Interviewer: The target is the molybdenum transporter regulator ModE, from Neisseriaceae.

Target sequence: MKTSARNQLVGTVKSIKHGAVNDEIIVTLSGGQELAATITCDSREYLELKEGKPVVALIKSTSVIIATDAAHIKLSARNRLTGTISNISRGAVYSLVEIDLGNDVSIIAGITIESSDGLDLHVGQTATALFKAGSVILGVPA

Starting minibinder sequence: SPREEEILALILELAETEEQKRLAEENPDAFVFYVEVFDGAGDEKLRDQVRDKVAEDDDFSEESKAVLNMIFDKIEERMRNQ

The two are predicted to dock like this:
């Protein structure tokens, strides 16, 4: 079965904010960018997450929204990663848009063909990847 | 944050029934994320992309997706009627 490409972003735990059911985990990626993951307290305990622990953030490409530099967005959302579109690959259902975030870190967004056509995306364009903290799955490297 | 609280208040203002409010309050971070991006979008194409992402989001029930789309419709109506 064909699946959307997943983003696998290497980083370390920067901080943990404990909640009643869910914990908020801030991860510093290998390139210095930060992202937030909201995971269950049980998952945090199972993974033994603590500050400084190496992690991999897994994000479905279809969970990533692309905002172009023409959009002015006043956001409090933590997962806002700005870079340059480095590749666009048109598939049957989705276009896969790669955003170079700098320092050898990239993120791939899968957007519908209709959205891709409507946004007039091109390589070299500034874009911001937006995704909810709940879309981030954390793993621990073996 | 004050902005997240503002967006949640907007969601609860626009919800019509207690069940709609309950759905938003059970998953407020996800509702706030989509509504904030939609409300802050300066252009229709970004708003259309948000609707597509909600439709594809397996974390939401069909009832929750319907609530989000109803809220989106009300936000766009307010934009037109300013």
């Amino acid at each position: 079965m064909k699946t959307s490409a997943r983003n696998q972003l290497v980083g370390t735990v920067k901080s943990i904010k404990h909640g009643a059911v869910n914990d908020e985990i801030i991860v510093t990626l290998s390139g210095g960018q930060e992202l937030a993951a909201t995971i269950t307290c049980d998952s945090r305990e199972y993974l033994e997450l603590k500050e400084g622990k190496p992690v991999v953030a897994l994000i479905k490409s279809t969970s990533v929204i692309i905002a172009t530099d023409a959009a002015h967005i006043k956001l409090s959302a933590r997962n806002r990663l700005t870079g340059t579109i480095s590749n666009i690959s048109r598939g049957a259902v989705y276009s896969l848009v790669e955003i170079d975030l700098g320092n050898d870190v990239s993120i791939i967004a899968g957007i519908t063909i209709e959205s891709s056509d409507g946004l007039d995306l091109h390589v070299g364009q500034t874009a911001t990847a937006l995704f909810k903290a709940g879309s981030v799955i954390l793993g621990v490297p073996a | 944050s004050p902005r997240e609280e503002e967006i949640l208040a907007l969601i609860l203002e626009l919800a019509e029934t207690e069940e709609q409010k309950r759905l938003a309050e059970e998953n407020p971070d996800a509702f706030v994320f989509y509504v904030e991006v939609f409300d802050g979008a300066g252009d229709e194409k970004l708003r259309d992309q948000v609707r597509d992402k909600v439709a594809e989001d397996d974390d939401f029930s069909e009832e929750s997706k319907a609530v989000l789309n109803m809220i989106f419709d009300k936000i766009e109506e307010r934009m037109r009627n300013q």

Designer: Every structure and outcome here is a model's prediction, not an experimental measurement.

Interviewer: The first mutant combines V37S and G40H in the binder's third helix. What happens?

Designer: Predicted binding is reduced, so the starting design remains the running best. Originally, V37 rests against target L130, while G40 grazes target H72 and I73. The mutant cannot be placed reliably on the target. Losing a hydrophobic contact may matter, but the two mutations cannot be separated here.

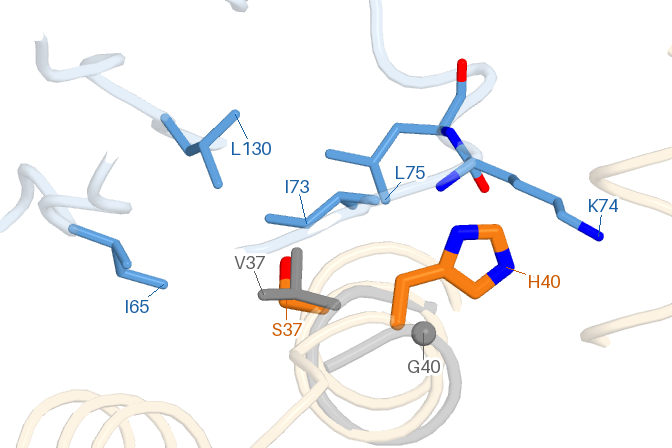
V37S and G40H are overlaid on the earlier pose near target I73, L75 and L130, with old side chains gray, new ones orange and target residues blue. These views use one predicted model apiece and draw its polar contacts as dashes; the text counts only contacts that most of the models share.

Interviewer: What about E56M, in the fourth helix?

Designer: Computed binding goes up, and this becomes the running best. The glutamate lies against target Y94 and hydrogen-bonds to it. Methionine gives up that bond but touches both Y94 and target T62, suggesting that a flexible, nonpolar side chain suits this patch. Elsewhere, binder Y34 loses contact with target I65.

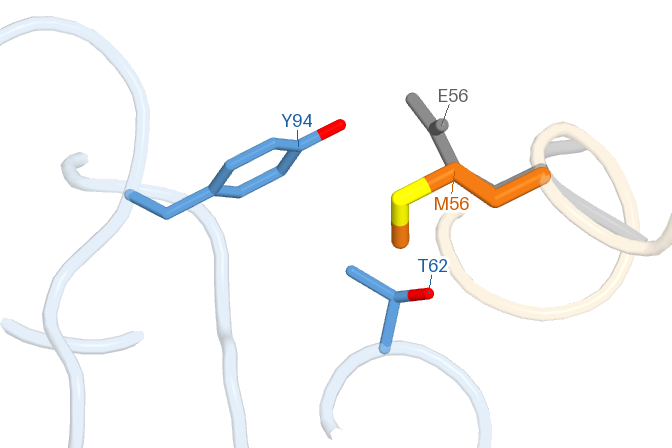
E56M is shown with target T62 and Y94.

Interviewer: With M56 carried forward, how does Q49S in the same helix fare?

Designer: Predicted binding is far weaker. Q49 sits against target I65 and hydrogen-bonds to the backbone of target I66. Serine is probably too short to do the same, though the mutant has no dependable pose to confirm that.

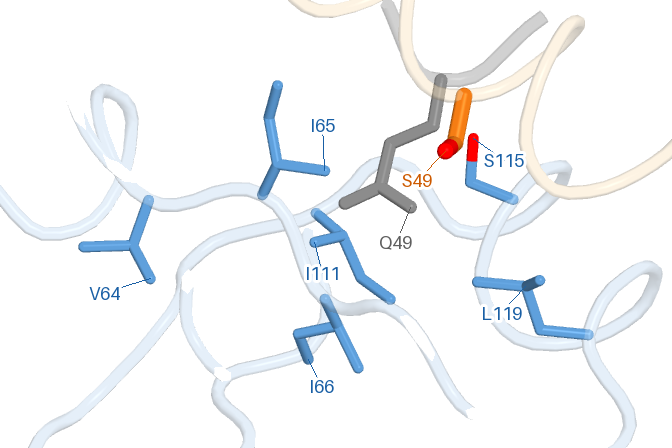
Q49S appears beside target I65, I66 and S115.

Interviewer: And G40F?

Designer: Predicted binding is essentially unchanged, so glycine stays. Where G40 only brushes target I73, phenylalanine leans on target L75, and binder Y34 regains target I65. The added contacts bring no clear benefit.

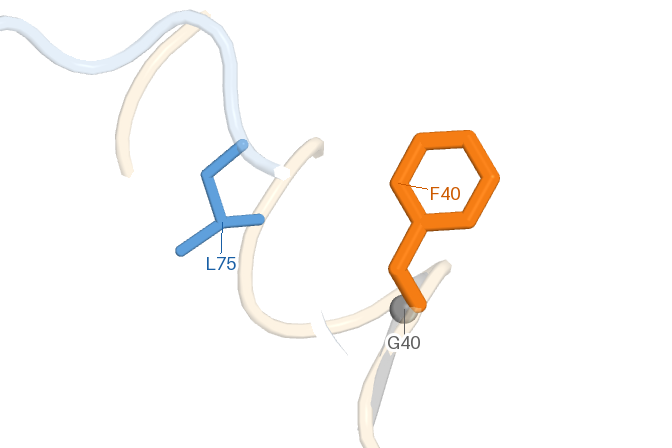
G40F is drawn next to target L75.

Interviewer: Suppose G40F comes with R3Y, in the first helix.

Designer: That pair underperforms in silico. R3 rests on target S76, whereas tyrosine merely skims target K74 and S76. F40 makes only glancing contact with target I73 through L75, and binder D58 gains a salt bridge to target K2. Since G40F alone makes little difference, R3Y is the likelier cause.

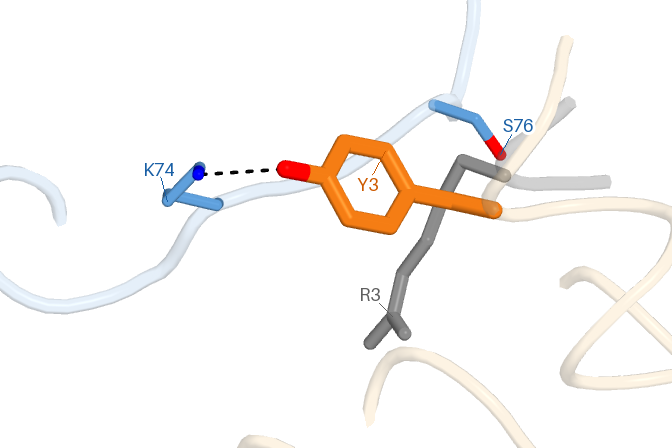
R3Y is shown near target K74 and S76.

Interviewer: What do L46A and Q49F do together in the fourth helix?

Designer: Computed binding drops sharply. In the running best, L46 lightly touches the target around A67, and Q49 bonds to the target backbone. The mutant docks differently, with A46 against target Y46 and F49 against target I39 and S43. Phenylalanine cannot supply glutamine's hydrogen bond, which may contribute, but either mutation could drive the shift.

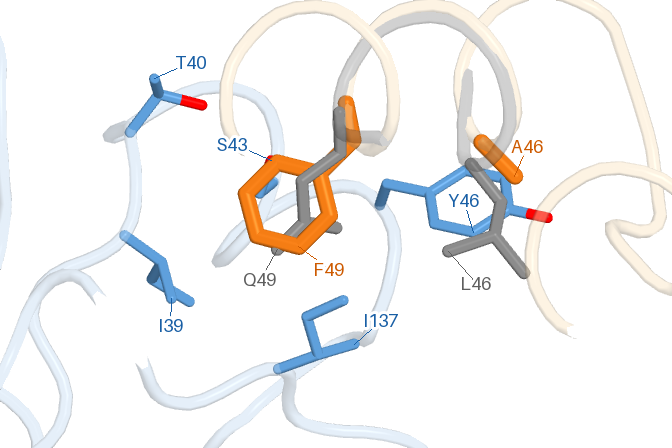
L46A and Q49F are shown near target I39, S43 and Y46, with the old binder overlaid on the new pose.

Interviewer: How does G40D compare with the running best?

Designer: It is predicted to diminish binding greatly, and no trustworthy pose emerges. Position 40 lies near the target's hydrophobic I73 and L75, where a carboxylate might lose water without finding a partner.

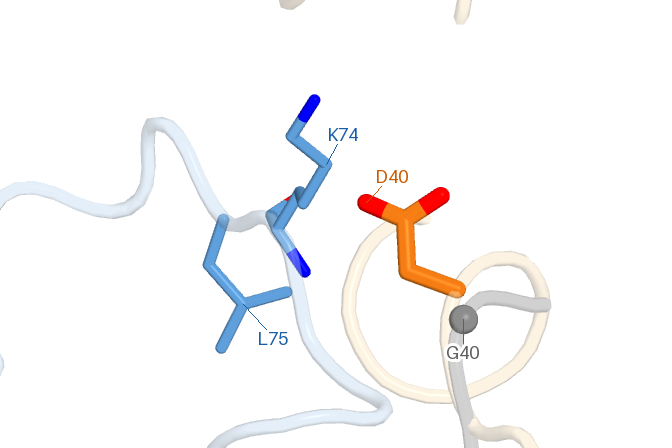
G40D appears with target K74 and L75.

Interviewer: What about F33Y in the third helix, with D57A in the loop after the fourth?

Designer: Predicted binding is greatly reduced, and the binder's placement becomes uncertain. F33 nestles among target I65, A77, L130, F131 and K132, while D57 forms a salt bridge with that same lysine. An added hydroxyl may fit poorly in this largely nonpolar site, and alanine cannot keep the salt bridge. Either or both could be responsible.

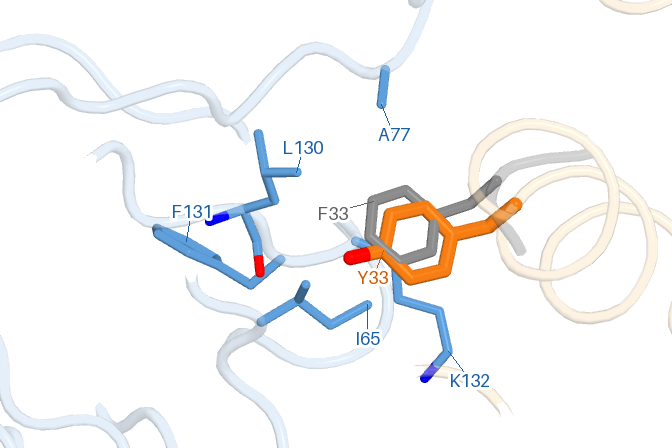
F33Y is drawn among target I65, A77, L130, F131 and K132.

Interviewer: And G40V?

Designer: Computed binding stays about level, and the mutation is not kept. Valine contacts target I73 and L75, where glycine hardly reaches I73. As with phenylalanine, a nonpolar side chain seems tolerated here without being useful.

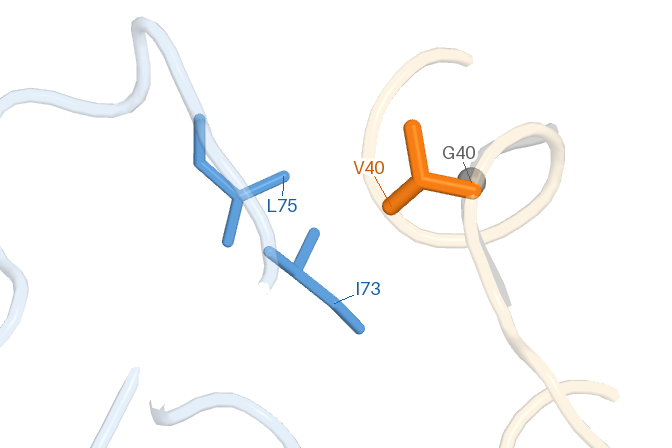
G40V is shown beside target I73 and L75.

Interviewer: What does R3W do?

Designer: Predicted binding is weaker. Tryptophan lies against target S76 just as arginine does, so the contacts don't explain it. Taken with the R3Y pair, it hints that arginine's charge or flexibility suits this position better than an aromatic ring.

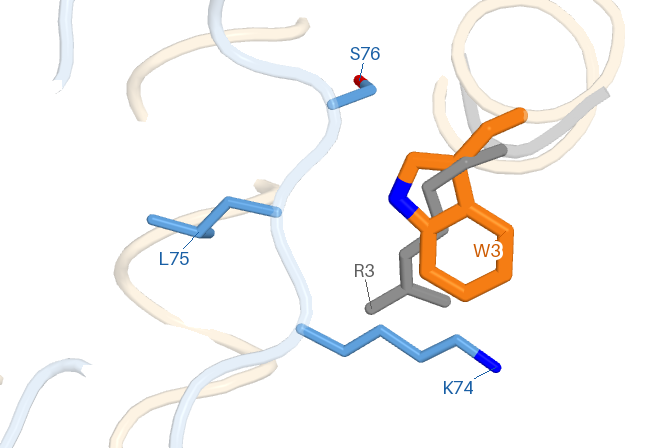
R3W appears near target K74, L75 and S76.

Interviewer: How about E36D, in the third helix?

Designer: Computed binding goes down. E36 touches target L75 and S76, hydrogen-bonding to the serine's side chain and backbone. Aspartate keeps those bonds and adds one to the backbone of target A77, while binder R3 gains one to the backbone of target K74. The shorter side chain does lose its packing against S76, but the contacts offer no clear explanation.

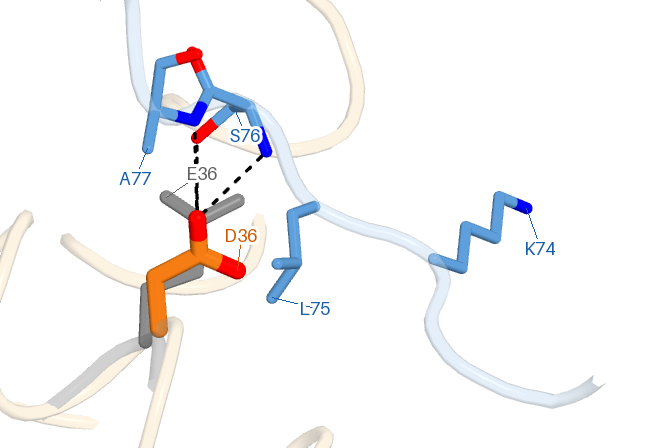
E36D is drawn with target K74, L75, S76 and A77.

Interviewer: And E36Q together with Q49R?

Designer: This mutant underperforms badly in silico, with no reliable pose. E36Q removes the charge from the group that bonds to target S76. Q49R puts a longer, charged side chain where glutamine meets the backbone of target I66. Both could disturb hydrogen bonding, and neither is isolated.

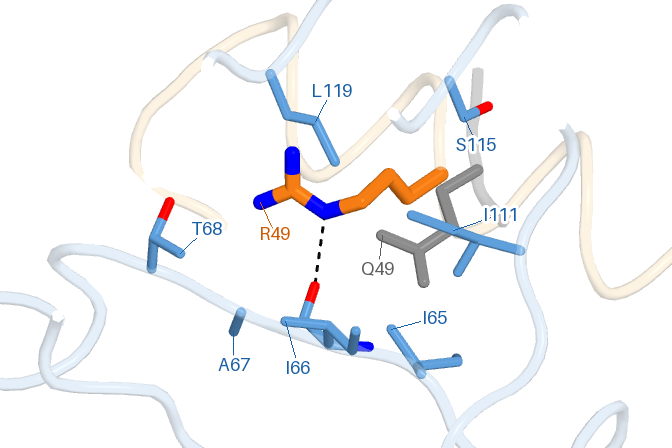
Q49R is shown near target I65, I66, I111 and S115.

Interviewer: What happens with K45A in the fourth helix and F60L in the following loop?

Designer: Predicted binding is improved, and both join the running best. Alanine keeps lysine's contacts with target G118 and L119, so a long side chain appears unnecessary there. Binder position 60 has no consistent target contact before or after. Binder Q49 gains contact with target S115, while binder D59 loses its salt bridge to target K132. The credit belongs to the pair, and the contacts leave the reason open.

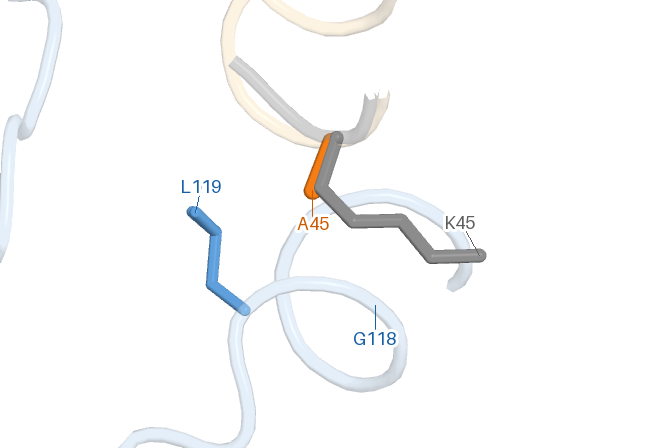
K45A appears beside target G118 and L119.

Interviewer: On that background, what does V37M do?

Designer: Computed binding falls steeply. Methionine retains valine's contact with target L130 and also reaches target L75, but binder Q49 loses target S115. The longer side chain may crowd the site and nudge the binder out of position.

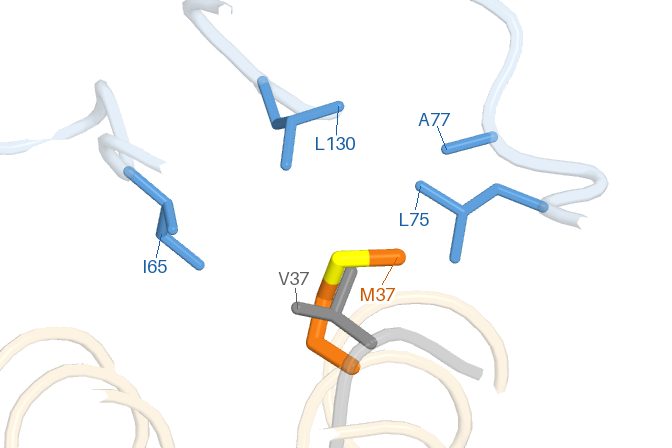
V37M is drawn among target I65, L75, A77 and L130.

Interviewer: And the loop mutation D58F?

Designer: It is predicted to diminish binding. D58 just brushes target K60, while phenylalanine finds no lasting partner. A loose attraction between the acid and that lysine may be what is lost.

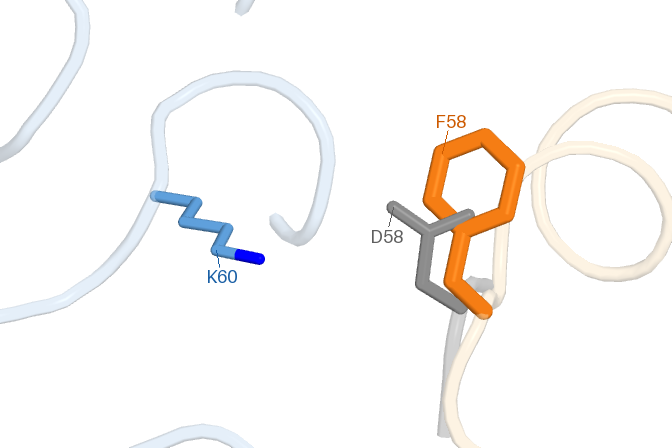
D58F is shown with target K60.

Interviewer: How does Q49L fare?

Designer: Predicted binding is reduced. Glutamine touches target I65 and S115 and bonds to the backbone of target I66. Leucine instead makes nonpolar contact with target I66 and I111, which apparently doesn't replace the hydrogen bond. Together with Q49S, this suggests that both reach and polarity matter.

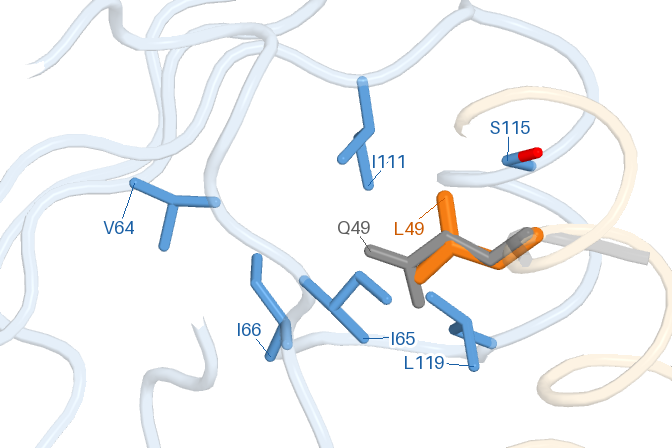
Q49L appears with target I65, I66, I111 and S115.

Interviewer: What about L46Y?

Designer: Predicted binding is much weaker. Leucine rests on target A67. Tyrosine keeps that contact, extends to target A71 and L119, and hydrogen-bonds to target T68. However, binder A45 loses L119 and binder Q49 loses target S115, so the ring may gain its contacts by displacing its neighbors.

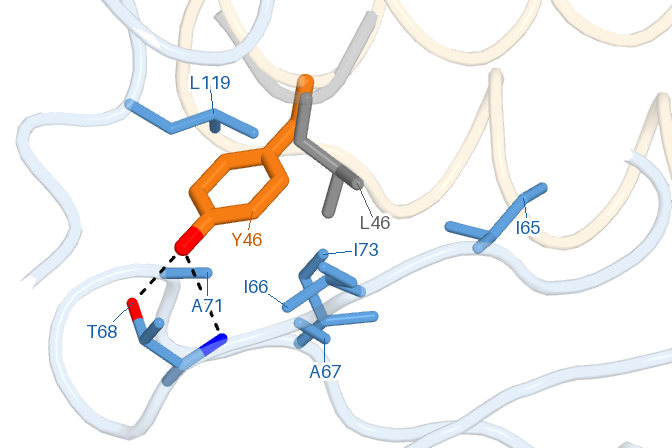
L46Y is drawn near target A67, T68, A71 and L119.

Interviewer: And D43S, in the loop before the fourth helix?

Designer: It outperforms in silico and becomes the running best. Aspartate has no persistent target contact, and serine only grazes target D69. Removing a negative charge near that acid plausibly eases repulsion.

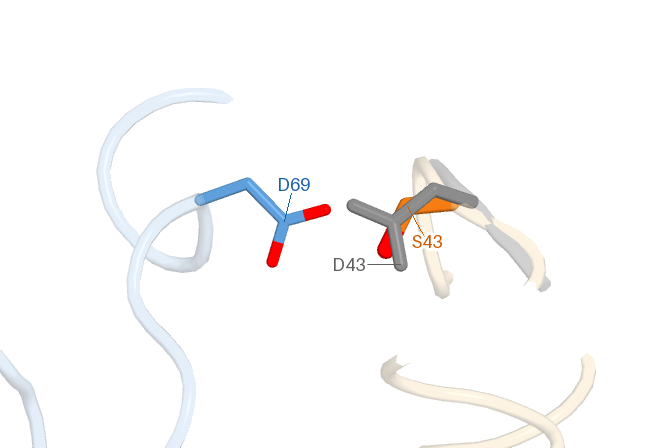
D43S is shown beside target D69.

Interviewer: What does Y34E do in the third helix?

Designer: Computed binding goes down by a wide margin, so tyrosine stays. Y34 lies against target K132, and glutamate forms a salt bridge with it instead. Meanwhile, binder D57 loses its own bridge to K132, and binder A30 loses contact with that lysine. Binder L46 also leaves target A67, though binder Q49 gains target I111. The new acid seems to compete for an already paired lysine while sacrificing the packing around it.

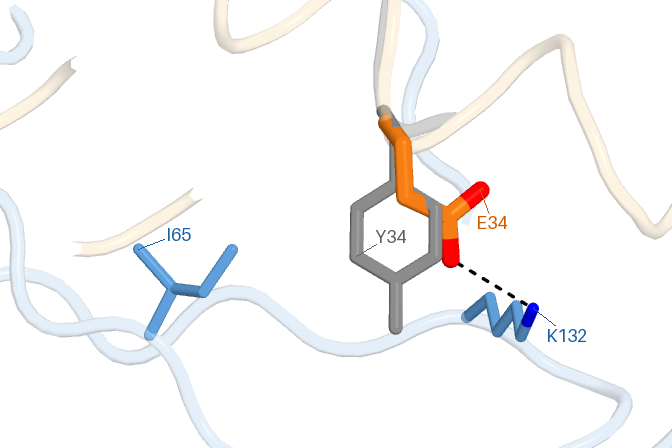
Y34E appears with target I65 and K132.

Interviewer: Which design comes out best overall?

Designer: The one carrying D43S, K45A, E56M and F60L. Its predicted binding is far stronger than the starting design's, and its interface is modelled with confidence.

Its sequence: SPREEEILALILELAETEEQKRLAEENPDAFVFYVEVFDGAGSEALRDQVRDKVAMDDDLSEESKAVLNMIFDKIEERMRNQ

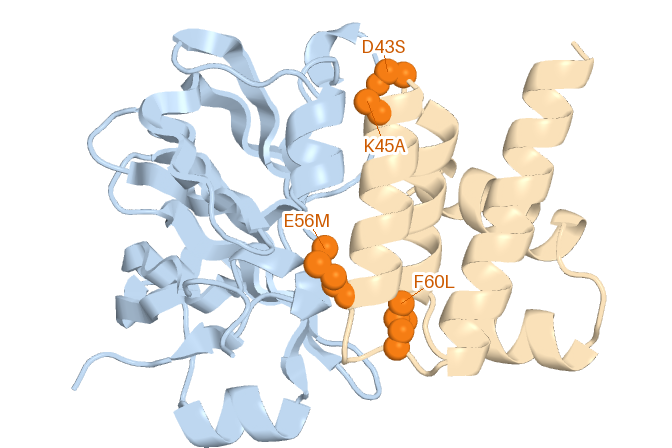
The whole final complex shows the target in pale blue and the binder in pale orange, with the side chains from D43S, K45A, E56M and F60L as orange spheres.

Interviewer: So what does this target want from a binder?

Designer: The predictions favor closely fitted nonpolar contacts alongside hydrogen bonds to the target's backbone, mostly from the binder's third and fourth helices. In the third, they favor phenylalanine at 33 and a compact valine at 37 against the target's L130 patch, tyrosine at 34 against target K132, and glutamate at 36 reaching target S76. Binder R3 also meets that serine.

In the fourth helix, they favor glutamine at 49 for the backbone of target I66, leucine at 46 by target A67, and methionine at 56 against target T62 and Y94. Alanine suffices at 45, at least alongside F60L. Binder D52 bonds to target T112 and S115, and binder K53 to the backbone of target T62, V64 and G110, although no mutant tests either. In the loops, the preferred charges appear to complement the target: acids at 57 and 58 pair with target K132 and K60 in the best design, and a neutral serine at 43 sits near target D69.

The predictions disfavor acids at binder positions 34 and 40, aromatic rings at 3 and 58, extra bulk at 37 and 46, a shorter acid at 36, and every replacement tried at 49. Nonpolar side chains at 40 add little, and new contacts are a poor guide when they come at the expense of existing ones.